# Substitutions in a minibinder against Aspergillus eIF5A

The target was eukaryotic translation initiation factor 5A (eIF5A) from Aspergillus.

Target sequence: MSDDEQHNQTFEQHQQHASQTYAAPVLTFRKRAHVIIRGRPCQISEISKIGTNVHLVAEDSFTGRTLSDDIESTQSVEVPNIHRNLYSLVNIDKGFLNLMTQDGTAKDDVKVPDGVLGDQIQQDFEAGKDLLITVLSAMGEEQAISVKEAPKGF

Starting binder sequence: SRERQALYERYSKNPRRLRYLVRLLAYRLKRRVKRRKKAGLPDPEAERQVDALIAQLKNDPNVDYHAVFHRLDRIMNRLEAEDAAAQ

Folding the sequences together gives this model.
């Protein structure tokens, strides 16, 4: 990426939305890219050009709900800054994951996810496995998205 | 237990990290006692001790995390020795 273009865009985005979003031209988007539609962080599943518009179909990264939008092809759209953080699972209490960062800080405000993943986390925890939880973070929202067994001695 | 002691040495100088190490170990031990009970090896004394330590960690703002670590380590070492002898 060009240092001049990246540098200017990064400074503007940093000042306005330091950890939240940035803008990018809609024509640069491809399937699987992240985009904000009606305030929701989404991942594009279908993209097509219809006349002078780009038609986006995307799934909300947290709820899985399908959203669509039509964007005039010369416009920019907002892109969420997505973070994936890894935590040790200490305990499950009243529907919440009690997590520990790699430096030892507590994080206890992430809910046990619904569905198969939540069931897997609970089953593996009760079986005595040491578990690592990946938490997706975007726009002030967080959700556990995967679980794996920790390496020995972690 | 060598791994536990190494983690303790790494974390013992930082109170926040020690607190979370102790919390992690307390719940690991609770799960181990529960799984042993389910497998026909109930240990009411260990169960009471671990539950008391967890309650202390939850309710006492002045808890001595070093002392709690060593109590957890003693219980875990005993259970590990018993499990090794049963192999």
């Amino acid at each position: 990426m060009s240092d001049d273009e990246q540098h200017n865009q990064t400074f503007e985005q940093h000042q306005q939305h330091a950890s939240q979003t940035y803008a990018a031209p809609v024509l640069t988007f491809r399937k699987r890219a992240h985009v904000i539609i009606r305030g929701r962080p989404c991942q594009i599943s279908e993209i097509s050009k219809i006349g002078t518009n780009v038609h986006l179909v995307a799934e909300d990264s947290f709820t899985g709900r399908t959203l669509s939008d039509d964007i005039e092809s010369t416009q920019s759209v907002e892109v969420p800054n997505i973070h994936r953080n890894l935590y040790s699972l200490v305990n499950i209490d009243k529907g919440f994951l009690n997590l520990m960062t790699q430096d030892g800080t507590a994080k206890d405000d992430v809910k046990v996810p619904d569905g198969v993943l939540g069931d897997q986390i609970q089953q593996d925890f009760e079986a005595g496995k040491d578990l690592l939880i990946t938490v997706l973070s975007a726009m002030g929202e967080e959700q556990a998205i995967s679980v794996k067994e920790a390496p020995k001695g972690f | 237990s060598r791994e536990r002691q190494a983690l303790y040495e790494r974390y013992s100088k930082n109170p926040r990290r020690l607190r979370y190490l102790v919390r992690l170990l307390a719940y690991r031990l609770k799960r181990r006692v529960k799984r042993r009970k389910k497998a026909g090896l109930p240990d009411p004394e260990a169960e009471r001790q671990v539950d008391a330590l967890i309650a202390q960690l939850k309710n006492d703002p002045n808890v001595d995390y070093h002392a709690v670590f060593h109590r957890l380590d003693r219980i875990m070492n005993r259970l590990e020795a018993e499990d090794a002898a049963a192999q």

All structures and binding effects described here were predicted by computation, and none was measured.

## The binding face of helix 2

The first variant combined R16G, Y20L and Y27S in the binder's second helix. Y20 had rested against target M100 and A106, Y27 had lain against target N91, and R16 had only grazed target D103 and G104. The variant ranked worse, so the starting sequence remained the working design. No reliable binding arrangement emerged, and the loss could not be assigned to any one of the three smaller residues.

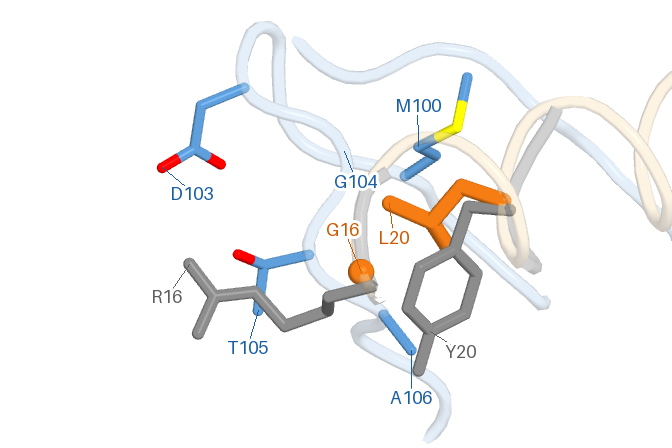
Y20L and R16G are overlaid on the earlier pose near target M100, D103, G104 and A106, with old side chains in gray, new ones in orange and target residues in blue. Dashes in these pictures mark polar contacts in a single prediction; the text goes by what most predictions agree on, which may be fewer bonds.

Next, L21V shortened a binder leucine that had made only glancing contact with target M100. Predicted affinity was about unchanged, and the leucine stayed. Valine had no consistent partner on the target, although binder R17 gained a hydrogen bond to the backbone of target Q102. Position 21 probably contributed little in this pose.

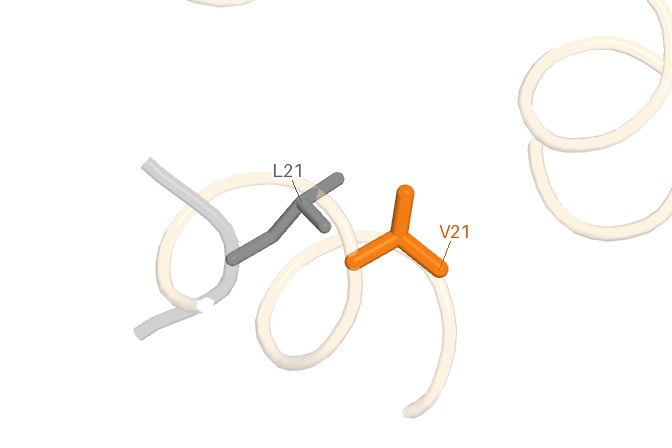
The binder's L21V substitution is shown in close-up.

E3D, R28Y and R31L were then tried together. Both arginines had formed salt bridges with target D130, and R31 had also leaned on target F125 and hydrogen-bonded to its backbone. E3, in helix 1, had just reached target G153. The combination was expected to reduce affinity and was dropped. Its placement on the target was uncertain, but removing both positive partners of an aspartate was a plausible cost.

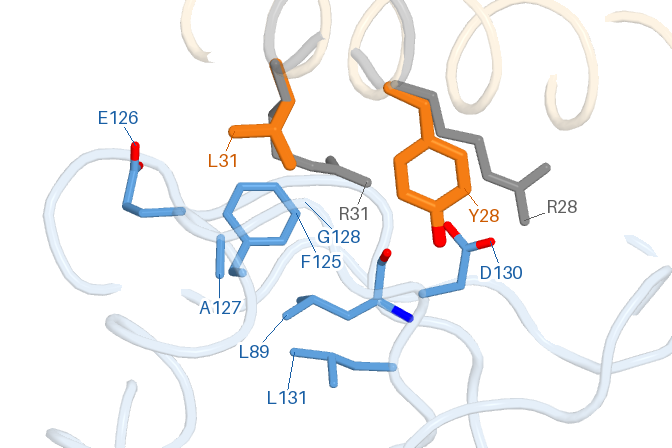
R31L and R28Y are overlaid on the earlier pose beside target F125, G128 and D130.

R35W put a large aromatic ring where arginine had skimmed target E126, A127 and G128. It ranked about level with the working design and was not kept. The tryptophan settled against A127 and G128, binder R16 gained a salt bridge with target D103, and binder Y20 reached target F154. The added contacts apparently brought no net benefit.

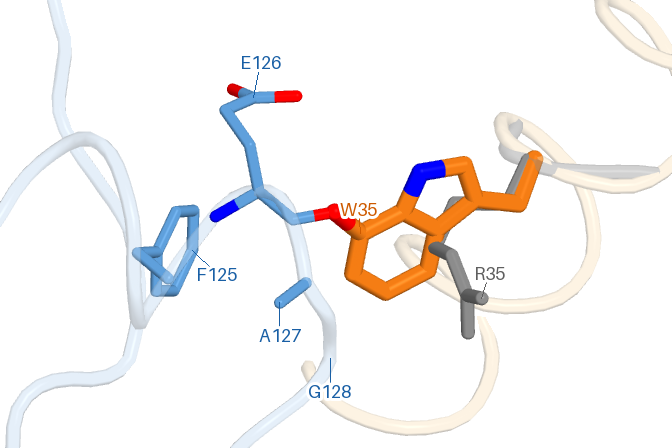
R35W is shown beside target E126, A127 and G128, with the old binder overlaid on the new pose.

Another variant carried Y11F, R17K and R31I. Y11 had brushed target Q102, R17 had rested on target D103, and R31 had engaged target F125 and D130. Predicted affinity decreased, and the working design stood. There was no dependable model of the complex. R31I was the most drastic change chemically, since an isoleucine side chain offers neither charge nor hydrogen bonds, but its effect was not isolated.

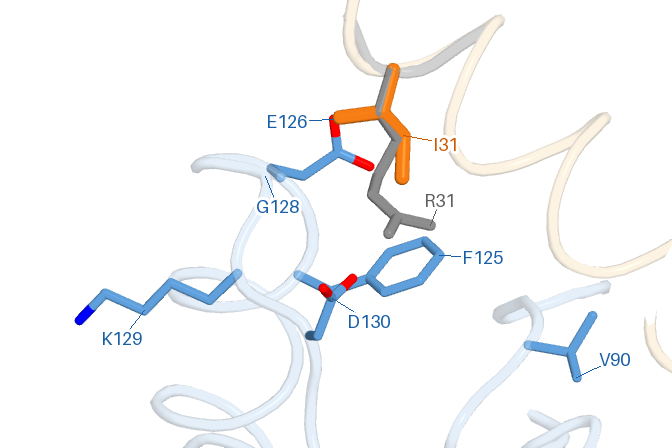
R31I is placed on the earlier pose among target F125, G128, K129 and D130.

## The surface around target V90 and M100

E3M, L21F and Y27R changed two binder residues with marginal contacts, to target G153 and M100 respectively, and the tyrosine that lay against target N91. This set was expected to hurt binding and was discarded. With no trustworthy pose, the contacts could not explain why.

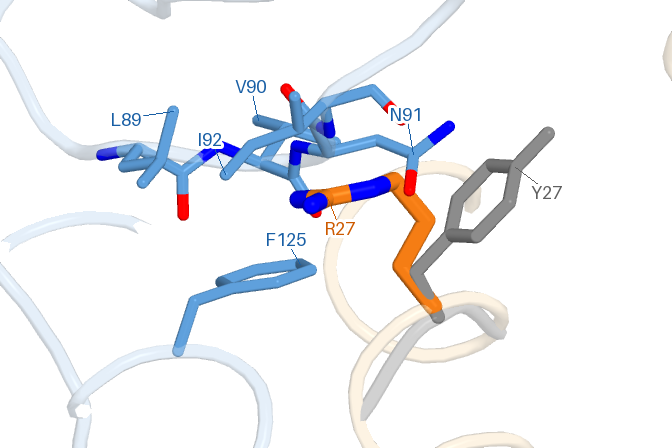
Y27R is overlaid on the earlier pose near target V90, N91 and I92.

Y20V alone replaced the binder ring that covered target M100 and A106. It ranked worse and was not carried forward. The variant had no well-defined position on the target. Valine may have been too short to reach the methionine, and its branching close to the backbone also tends to suit helices poorly.

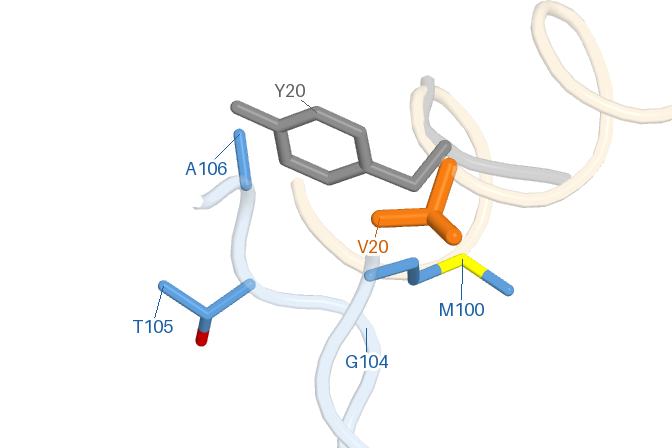
Y20V is placed on the earlier pose beside target M100 and A106.

Y20L and Y27S then returned, this time with R10E. The tyrosines had contacted target M100, A106 and N91, while R10 in helix 1 had no regular target partner. Predicted affinity increased, and all three substitutions entered the working design. L20 lay against target M100 and Q102, S27 sat against target V90 and hydrogen-bonded to its backbone, and binder L24 gained contact with target S88.

The smaller side chains may have let the helix sit closer. Yet the same pair had ranked worse alongside R16G, so context mattered: keeping R16, reversing the charge at position 10, or both could have made the difference.

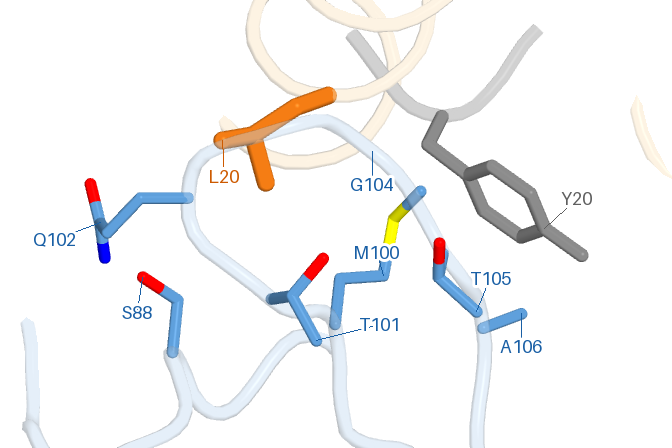
Y20L is shown with target S88, M100, Q102 and A106.

## The target's C-terminal tail and the loop around D130

E3K reversed the charge of a binder residue that only just touched target G153. The variant ranked far worse, and E3 was retained. No convincing complex was predicted, and so faint a contact did not explain so large a loss. One possibility was that E3 helped the binder itself, because acidic residues often stabilize the start of a helix.

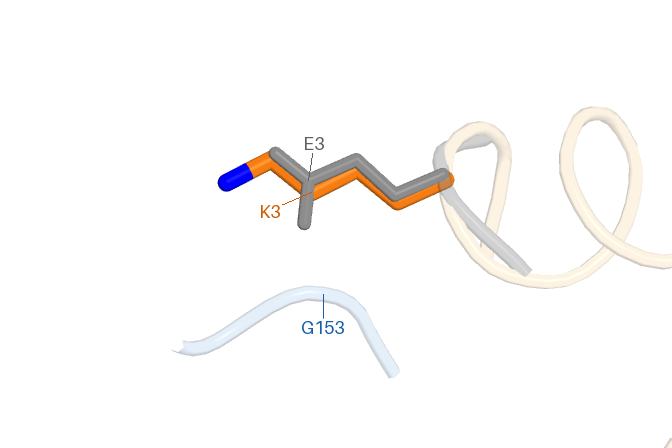
E3K is overlaid on the earlier pose next to target G153.

R28K kept the charge but changed the group carrying it. In the working design, R28 had a salt bridge with target D130 and lay against target F154, hydrogen-bonding to its backbone. The substitution was expected to enhance affinity and was adopted. Lysine preserved the salt bridge and the packing but lost the hydrogen bond, and binder R31 lost its own bridge to D130. These losses did not explain the gain, though a slimmer side chain may have eased crowding around the aspartate.

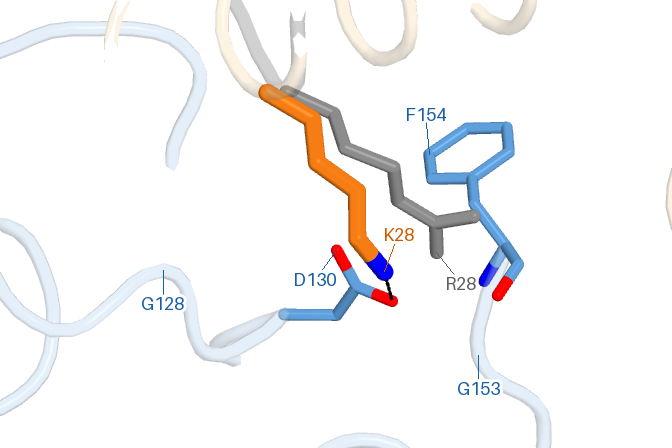
R28K is shown with target G128, D130, G153 and F154.

The next variant combined R17S, L21V and R31M. R17 had lightly touched target Q102 and D103, and L21 by now rested on target F154. R31 had hydrogen-bonded to the backbones of target F125 and K129 while lying against F125 and G128. Predicted affinity decreased sharply, and the set was rejected. The binding geometry was unresolved. Methionine could not have supplied arginine's hydrogen bonds, a likely cost, although the other substitutions may have contributed.

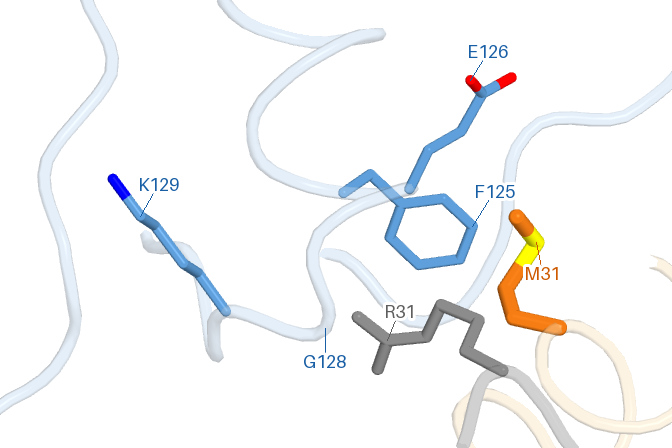
R31M is shown beside target F125, E126, G128 and K129.

## The middle of helix 2

R23Y altered a binder arginine whose contact at this stage was with target M100. The variant ranked better and became the working design. Tyrosine spanned both V90 and M100 of the target, while binder L24 gave up its contact with V90. Binder R16 also settled against target D103, and K28 gained a hydrogen bond to the backbone of target G128. An aromatic ring probably suited the nonpolar valine and methionine better than a charged side chain did.

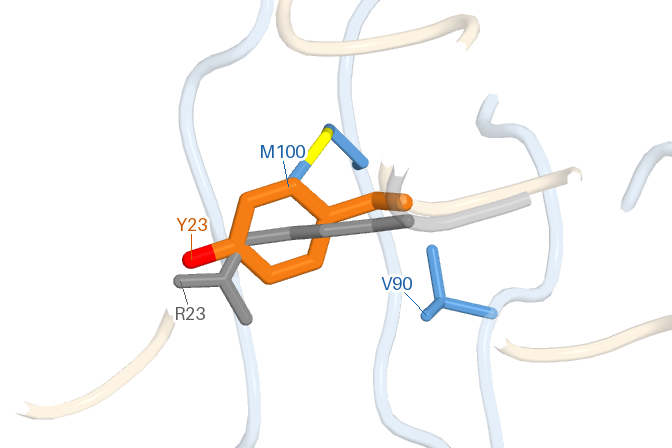
R23Y is shown with target V90 and M100.

L20Y restored the original tyrosine where leucine had been touching target M100 and Q102. This made little difference to predicted affinity, so L20 stayed. Tyrosine contacted target S88, M100, T101 and Q102 and hydrogen-bonded to S88. Elsewhere, binder R4 reached target F154, and R16 hydrogen-bonded to target T105 and the D103 backbone. Leucine and tyrosine both seemed long enough for this site, unlike the valine tried earlier.

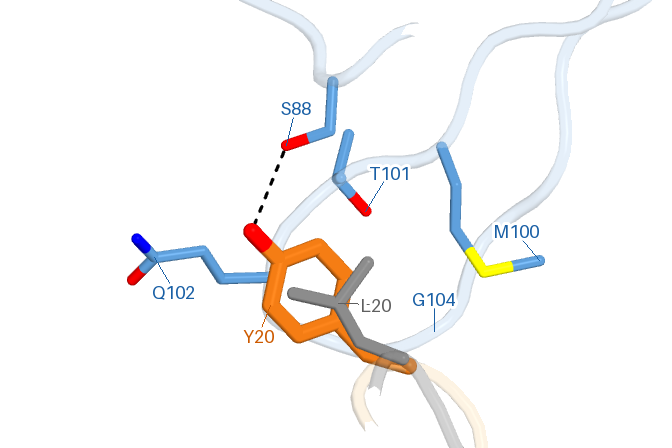
L20Y is shown among target S88, M100, T101 and Q102.

R19Q, L24K and R31E came as a set. R19 had hydrogen-bonded to the backbone of target G104, L24 had rested on target F154, and R31 had held the backbones of target F125 and K129. The set was expected to reduce affinity greatly and was not kept. No reliable pose was available to apportion the loss. Glutamate near backbone carbonyls and target D130 was probably unfavorable, as was lysine against a phenylalanine ring.

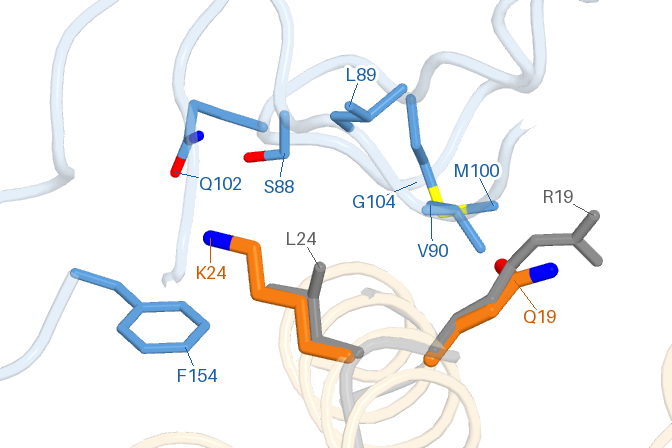
L24K and R19Q are overlaid on the earlier pose near target S88, V90, G104 and F154.

L7E, Y23F and R31L involved both helices. L7 had lain against target G153, Y23 had covered target V90 and M100, and R31 had made its hydrogen bonds to the target backbone. This variant ranked far worse, leaving the working design unchanged. F23 kept the tyrosine's packing, but E7 merely grazed target F154. L31 touched target E126 without any of arginine's hydrogen bonds, and binder K28 lost its bond to target G128. Positions 7 and 31 were therefore the likelier causes, though neither was tested alone.

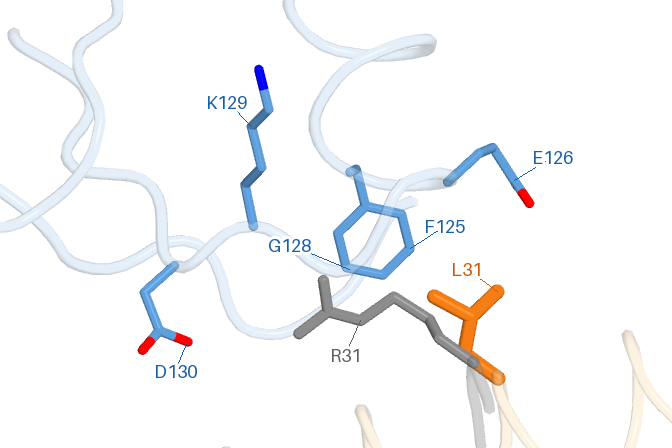
R31L is shown with target F125, E126, G128, K129 and D130.

## The rim of the interface

R16G, Y23W and A39E were introduced together. R16 had rested on target D103 and Y23 on target V90 and M100, while A39 had no lasting target contact. The predicted effect was roughly neutral, and none was carried forward. W23 covered the same two residues, G16 made a backbone-to-backbone hydrogen bond with target G104, and binder K28 lost its bond to target G128. Unless opposing effects cancelled, position 23 accepted a larger ring and R16 was dispensable in this setting.

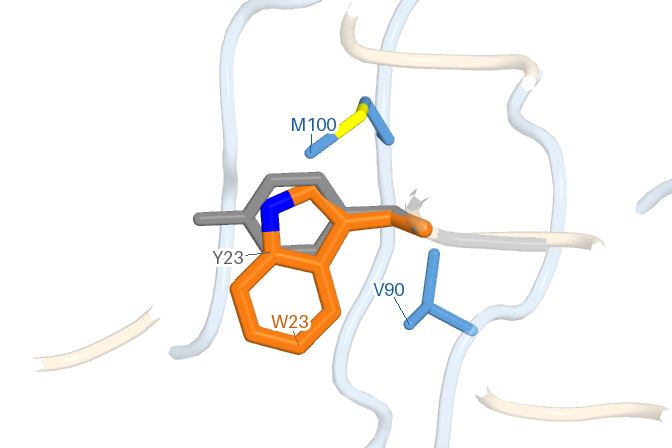
Y23W is shown beside target V90 and M100.

Y11W enlarged a helix 1 ring that had only brushed target F154. The ranking hardly moved, and Y11 was retained. Tryptophan made only faint contact with target G153 and F154, probably sitting too far out to bury much surface. Binder R16 gained a salt bridge with target D103 and hydrogen bonds to its backbone and to target T105, with no evident benefit.

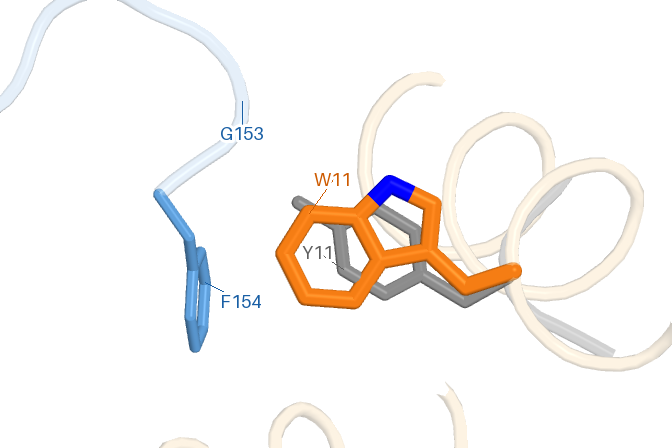
Y11W is shown near target G153 and F154.

## The interface as a whole

The best design carried R10E, Y20L, R23Y, Y27S and R28K. It ranked far better than the start, and its interface was predicted with confidence.

Final binder sequence: SRERQALYEEYSKNPRRLRLLVYLLASKLKRRVKRRKKAGLPDPEAERQVDALIAQLKNDPNVDYHAVFHRLDRIMNRLEAEDAAAQ

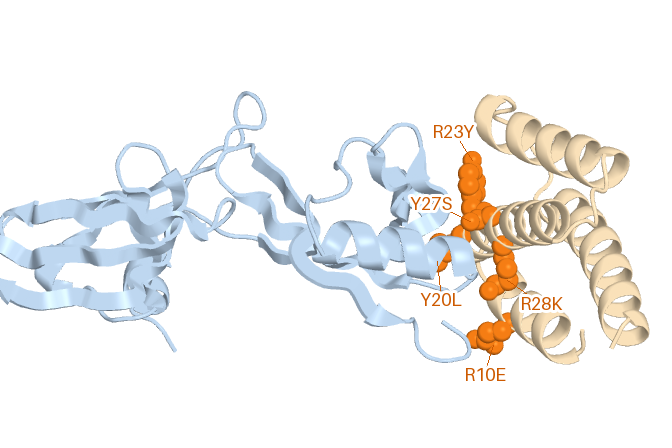
The final complex is shown with the target in pale blue, the binder in pale orange and the side chains that differ from the start as orange spheres.

The predictions favored a binder whose second helix covered a nonpolar patch and made polar contacts on either side. Over target V90 and M100, that meant an aromatic ring at binder position 23 and leucine or tyrosine at 20. Serine at 27 reached the V90 backbone, though its contribution was never isolated. Binder leucines 7 and 24 met the target's tail at G153 and F154, and R19 bonded to the backbone of target G104.

Near target D130, the predictions preferred lysine to arginine at binder position 28. They also supported keeping R31 as a hydrogen-bond donor to the backbones of target F125 and K129: every variant that replaced it ranked worse or far worse, although each carried other substitutions too.

The clearest choices to avoid were valine at binder position 20 and lysine at 3, each predicted to hurt on its own. Charged residues at 7 and 24 were also suspect, on evidence from combinations only. Tryptophan at rim positions 11 and 35 left predicted affinity about the same, so extra modelled contacts alone were a poor reason to keep a substitution.